User: The target is a bacterial DUF433 domain-containing protein: MQFARITTNPQKMGGVPCIRSLRIPVTTVFGMFADGMRDQEILQALPDLEAEDIQEVLQYVATTLRVNSEAQGLKEVVQQTVKETMNNVLKKEKITFLNL
The starting binder is a nanobody, numbered sequentially along its chain: QVQLQESGGGLVQTGGSLRLSCKASGRTDDILAVAWSRQAPGKQREFVASIRWEDSSTYYSGSVKGRFTVSRDNAKETVYLQMNDLKPEDSAVYYCAAYLFASDDSSDGRGRYWGRGTQVTVSS

Folding the sequences together gives this model.
């Protein structure tokens, strides 16, 4: 999913995702939700934000959490696949060596 | 890195007043806003009031508007919450939180710090 309103520059601001060019981290806005603010309170506190920025923050956090969970499962599948491939290679080399 | 310390909580009668303080220390240049929130036992944390760091503009939840005033003393880097006409439903632990810009020379991506809270108890 593309996030046109969220920018990441690995060479600036520690590479944290920020909203457009505002130097406002996604985590700042998400933390405001955690402290009981709604969209309207956030916009009053940070008037350079737009309602669409706040919507995209929620989508970005949700997507990031889903991708991390899926990546953990994929990592386990890749590790098992590597293990099976190495076992097959070792089995093949053992057979070849013994037949020589 | 920002440290926040709340103070000024206590026991007060219905209709009384208290003034809470939130002293900010450390690298306060990156603060965007400070907000007060509160949490009563068994309830979710709720927003109370906020103040922008740049221009001291304020915003209030509907439940406290007209009774509470948030202000800032720039020289002391302290945010105040003046609470008037207190009601039993205002009883809670009150927290201040600071919300930050990203800094070009900082690797800290937290975006938010908060204090340990101060208890306010309003008796009938």
């Amino acid at each position: 999913m593309q996030f046109a309103r969220i920018t990441t520059n690995p060479q600036k601001m520690g590479g944290v995702p920020c909203i457009r060019s505002l130097r406002i981290p996604v985590t700042t806005v998400f933390g405001m939700f955690a402290d009981g603010m709604r969209d309207q309170e956030i916009l009053q506190a940070l008037p350079d934000l737009e309602a669409e920025d706040i919507q995209e923050v929620l989508q970005y956090v949700a997507t990031t959490l889903r991708v991390n969970s899926e990546a953990q499962g994929l990592k386990e599948v890749v590790q098992q696949t590597v293990k099976e491939t190495m076992n097959n290679v070792l089995k093949k080399e053992k057979i070849t060596f013994l037949n020589l | 890195q920002v440290q926040l310390q709340e103070s000024g909580g206590g026991l007060v009668q219905t209709g009384g007043s208290l003034r809470l303080s939130c002293k900010a220390s450390g690298r306060t240049d990156d603060i965007l806003a400070v907000a007060w929130s509160r949490q009563a036992p068994g309830k979710q944390r709720e927003f109370v009031a906020s103040i922008r760091w740049e221009d001291s503009s304020t915003y209030y939840s509907g439940s406290v508007k007209g009774r509470f005033t948030v202000s800032r003393d720039n020289a002391k880097e302290t945010v105040y919450l003046q609470m008037n006409d207190l009601k039993p439903e205002d009883s809670a632990v009150y927290y201040c939180a600071a919300y930050l810009f990203a800094s070009d020379d900082s690797s800290d991506g937290r975006g938010r710090y908060w204090g340990r809270g101060t208890q306010v108890t309003v008796s009938s």
Where do they meet?

Expert: The site includes target helix residues T27, T28, M32, D35, E41 and Q44, plus loop residues such as M13, R23, I24 and P25. These binders have not been made or tested, so all structures and binding effects are computed.

User: The first trial is Y99->L, in the binder's CDR3. What happens?

Expert: Y99 lies against target M32, D35 and M37 and hydrogen bonds to D35. The substitution is computed to be strongly unfavorable. No reliable pose emerges, perhaps because leucine lacks both the ring and the hydroxyl.

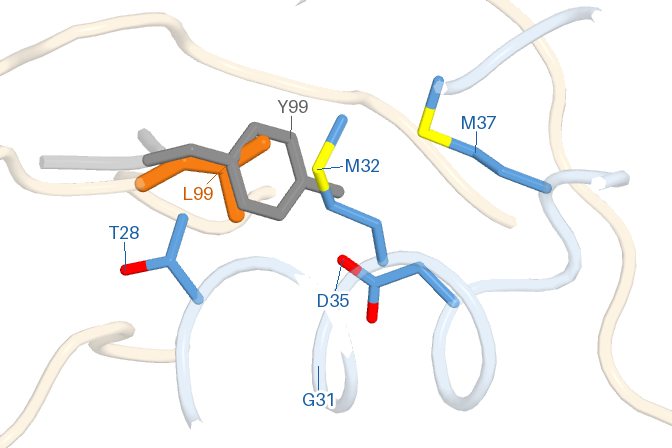
Y99->L near target M32, D35 and M37, with the old side chain gray, the new one orange and target residues blue. Only one of the repeated predictions is pictured each time, with dashes for its possible hydrogen bonds; the description keeps to bonds found in a majority of the models.

User: What about G111->R, also in CDR3?

Expert: The G111 backbone hydrogen bonds to target T28. With arginine, the modelled interaction gets weaker. R111 rests on target P25, and despite new polar contacts elsewhere, the T28 bond and binder G109's bond to target T27 disappear. A side chain here may displace the loop.

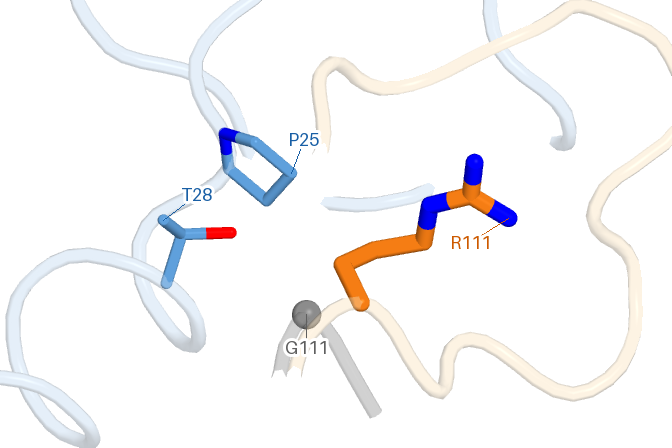
G111->R near target P25 and T28.

User: How does Y99->K fare?

Expert: It replaces the tyrosine touching target M32, D35 and M37, and the modelled interaction gets much weaker. There is no dependable pose. Lysine could pair with D35, but probably suits the methionines poorly.

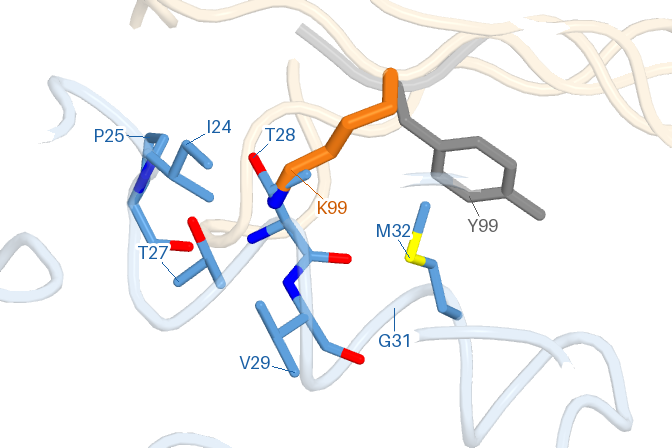
Y99->K laid onto the earlier pose, near target T28, G31 and M32.

User: And Y59->R, in CDR2?

Expert: Y59 sits against target E41 and Q44. This is computed to be unfavorable, so the starting design remains the current lead. R59 keeps those neighbors and hydrogen bonds to Q44, while binder R52 loses its bond to Q44's backbone. Arginine forms no salt bridge with E41, so its charge may go uncompensated.

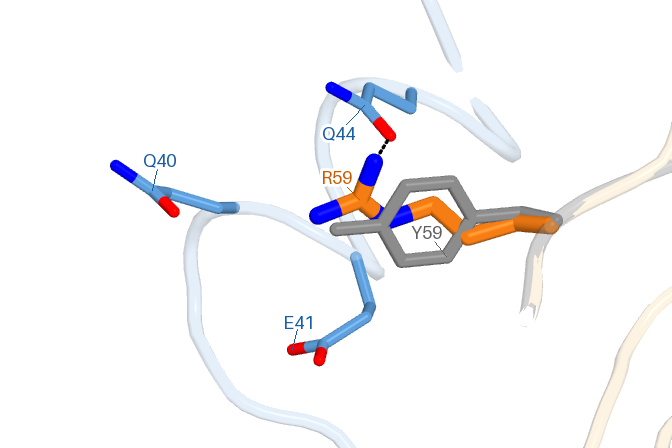
Y59->R near target Q40, E41 and Q44.

User: What does Y59->L/L100->T do?

Expert: Y59 touches target E41 and Q44, and L100 in CDR3 bonds to target T28 through its backbone. The modelled interaction gets stronger, making this the current lead. Both new residues keep those contacts. Binder F47 gains a backbone bond with target D35 and contact with G36, while Y99 packs less on D35 and M37. The binder may seat better, but neither substitution can be credited alone.

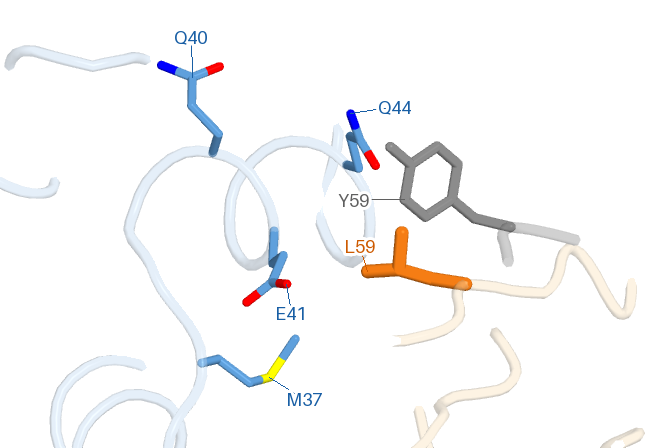
Y59->L near target M37, Q40, E41 and Q44.

User: What about S106->D/G111->V in CDR3?

Expert: S106 grazes target M13 and G14, and G111 bonds to target T28. The pair is computed to be highly unfavorable. D106 only brushes G14, V111 meets P25 in place of the T28 bond, and binder G109 and R110 lose their bonds to target T27. Crowding at 111 is plausible, though the aspartate may contribute.

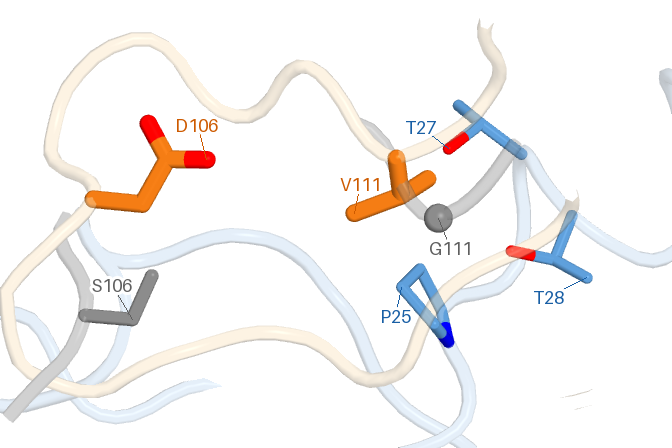
S106->D/G111->V, with target P25, T27 and T28.

User: Does R110->K matter?

Expert: R110, in CDR3, has a backbone hydrogen bond to target T27. The modelled interaction is essentially unchanged, and the current lead stays. K110 only skims T27, suggesting that this bond contributes little by itself.

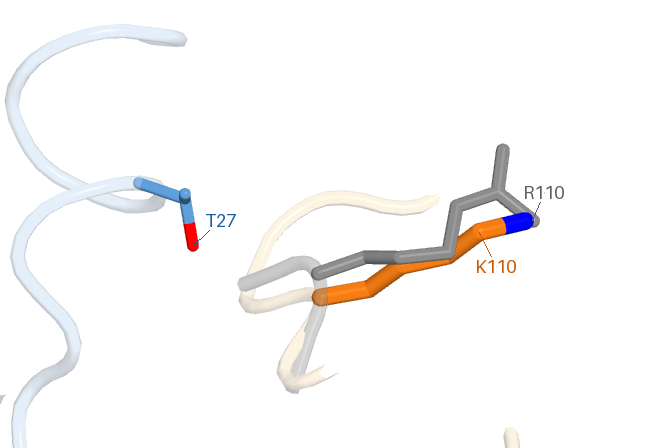
R110->K near target T27.

User: And D104->F/S106->W, in the same loop?

Expert: D104 lightly touches target K12 and M13, and S106 target M13 and G14. The pair is computed to be neutral and is not kept. F104 grazes R23, and W106 spreads over K12, M13, C18 and R23. Binder A102 loses contact with M13, which may offset the added packing.

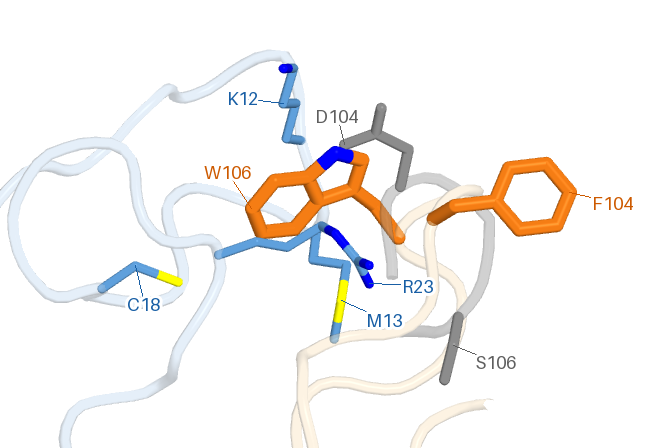
D104->F/S106->W near target K12, M13, C18 and R23.

User: What comes of S103->T?

Expert: S103, in CDR3, makes only glancing contact with target M13 and R23. The modelled interaction holds steady, leaving the current lead in place. Threonine touches them just as lightly, so its extra methyl seems to add little. Binder F101 loses contact with target I24.

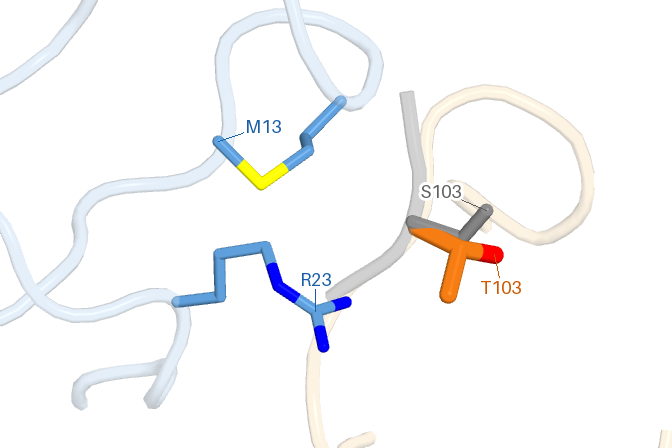
S103->T near target M13 and R23.

User: How about Y99->R?

Expert: In the current lead, Y99 rests on target M32 and hydrogen bonds to D35. Arginine is computed to be very unfavorable, with no trustworthy pose. Taken with leucine and lysine, this suggests that neither hydrophobicity nor positive charge replaces a flat ring tipped with a hydroxyl.

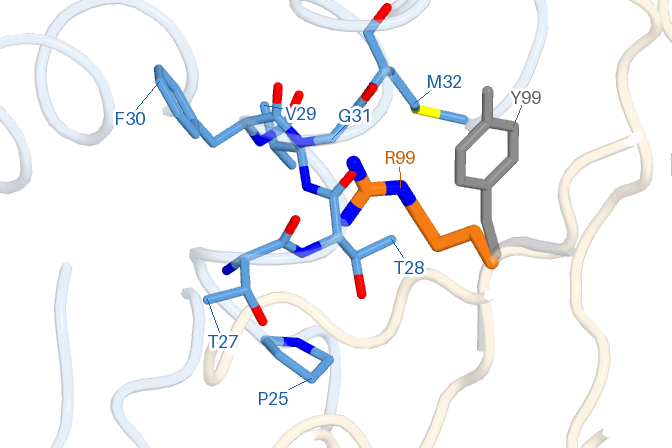
Y99->R laid onto the earlier pose, near target T28, G31 and M32.

User: What does G111->R do on the current lead?

Expert: G111 still bonds to target T28 through its backbone. The modelled interaction gets weaker, so glycine stays. R111 keeps that bond and presses on P25 and T28, and binder R112 gains packing on target D35, but R110 loses its bond to target T27. The loop probably sits best without a side chain at 111.

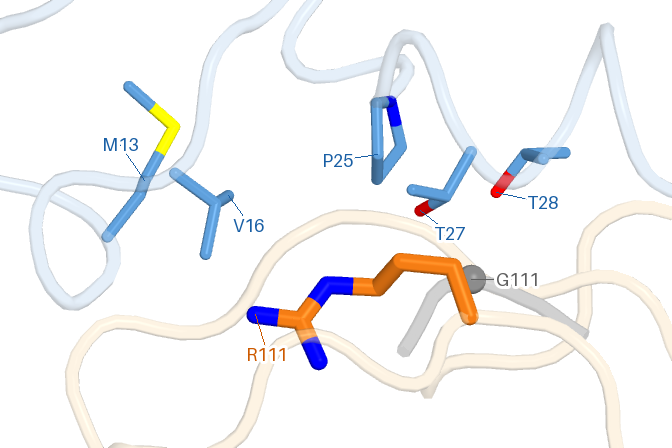
G111->R near target P25, T27 and T28.

User: And S103->H?

Expert: The serine just brushes target M13 and R23. Histidine is computed to make no real difference and is not adopted. Its contacts are equally faint, suggesting that this side chain lies outside the main interface.

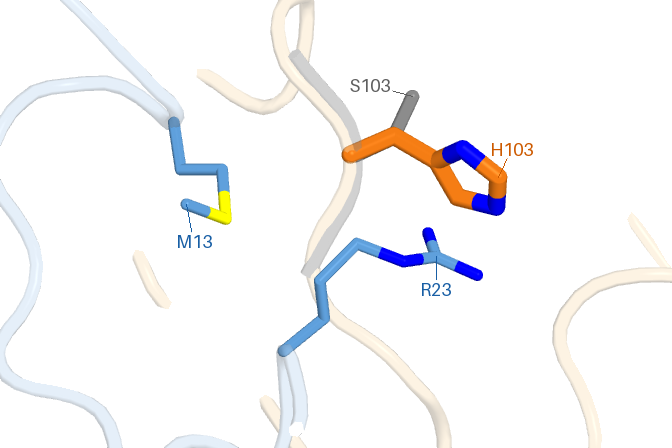
S103->H near target M13 and R23.

User: What happens with F101->V, in CDR3?

Expert: F101 lies against target R23 and I24. The substitution is computed to be favorable and joins the current lead. V101 keeps only R23, binder Y99 regains target M37, and binder G109 and R110 lose their bonds to target T27. A smaller side chain may let the loop settle, though the contacts do not clearly explain the gain.

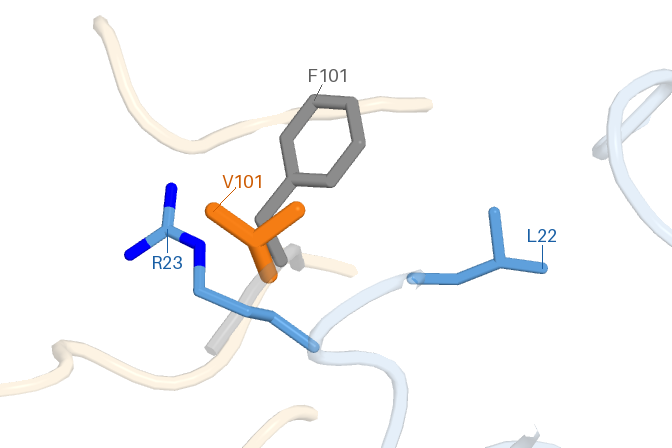
F101->V near target L22 and R23.

User: What about D108->V/R112->Y, also in CDR3?

Expert: D108 grazes target V16, while R112 touches target G31 and forms a salt bridge with D35. The modelled interaction stays about level, and the pair is set aside. V108 has no lasting contact, and binder Y99 loses touch with target T28. Y112 covers G31 and D35 and hydrogen bonds to D35, possibly standing in for the salt bridge.

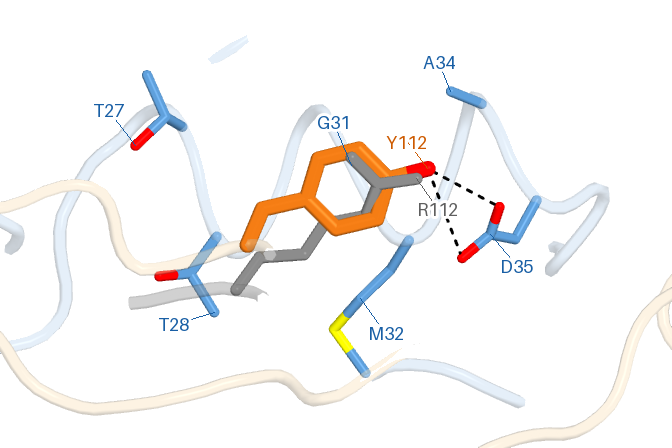
R112->Y near target G31 and D35.

User: How does L32->S, in CDR1, turn out?

Expert: L32 nestles against target I24 and L46. With serine, the modelled interaction gets stronger, and this becomes the current lead. S32 hydrogen bonds to the backbone of target A45, and the pose shifts. Binder A33 meets A45, R52 packs on Q44 and V101 reaches I24, while A102 gives up P25 and a backbone bond with R23. A small polar residue may allow a closer approach.

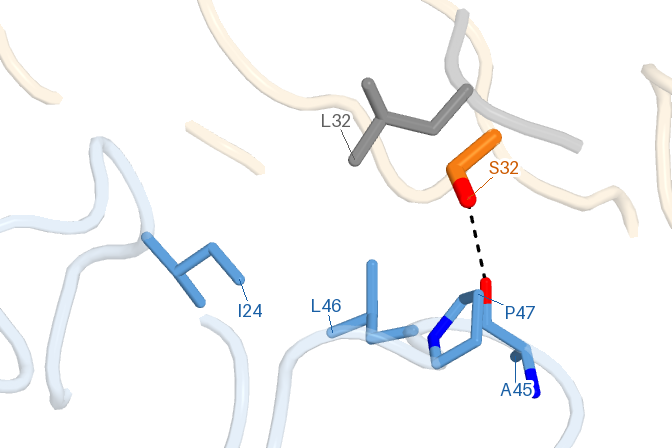
L32->S near target I24, A45, L46 and P47.

User: And R52->Q, in CDR2?

Expert: R52 leans on target Q44 and P47. Glutamine is computed to be about equivalent, so arginine stays. Q52 touches the same residues, suggesting that packing matters more here than charge.

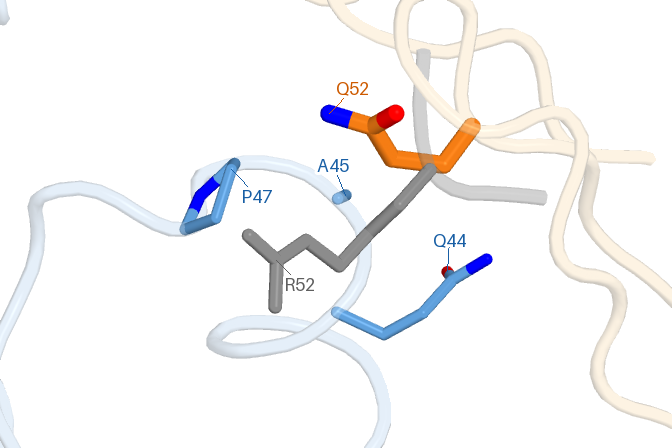
R52->Q near target Q44, A45 and P47.

User: What does S103->G do?

Expert: S103 now has a backbone hydrogen bond to target R23. The modelled interaction hardly changes, and serine is retained. G103 only grazes R23, so the bond appears dispensable.

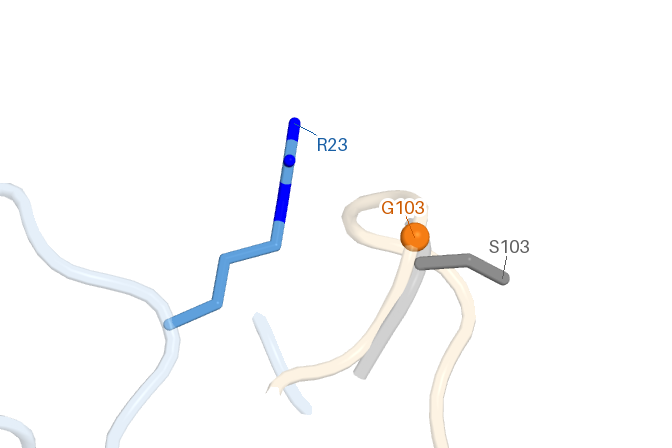
S103->G near target R23.

User: Which design is best overall?

Expert: The one carrying L32->S/Y59->L/L100->T/F101->V. Its modelled interaction is much stronger than the starting design's, and its interface is predicted with confidence.

Its sequence is: QVQLQESGGGLVQTGGSLRLSCKASGRTDDISAVAWSRQAPGKQREFVASIRWEDSSTLYSGSVKGRFTVSRDNAKETVYLQMNDLKPEDSAVYYCAAYTVASDDSSDGRGRYWGRGTQVTVSS

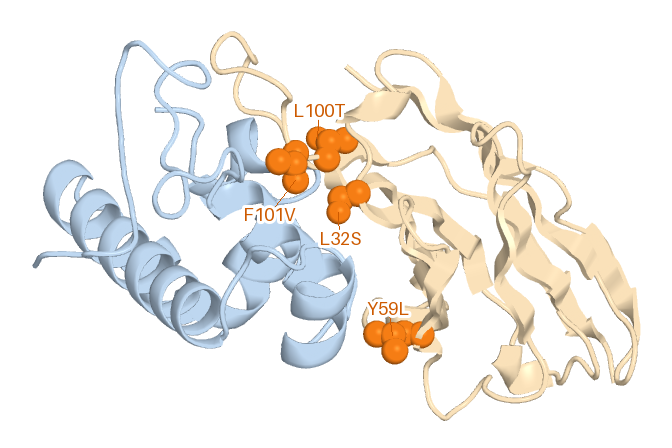
The final complex, with the target pale blue, the binder pale orange and side chains differing from the start as orange spheres.

User: What does this target want from a binder?

Expert: The predictions favor tyrosine at binder 99, lying on target M32 and M37 and bonding to D35. Binder R45 and R112 also pair with D35, though tyrosine at 112 is tolerated alongside D108->V. Framework F47 covers target M37 and E41, and was never varied.

They also favor glycine at 111 against target T28, small polar serine at 32 beside A45, and compact valine at 101 against R23 and I24. Leucine at 59, on target E41 and Q44, is favored together with threonine at 100. Positions 52, 103 and 110 accept the alternatives tried, and extra bulk at 104 and 106 brings no predicted gain.

The changes to avoid, on these predictions, are leucine, lysine or arginine at 99, arginine at 59, and arginine or probably valine at 111.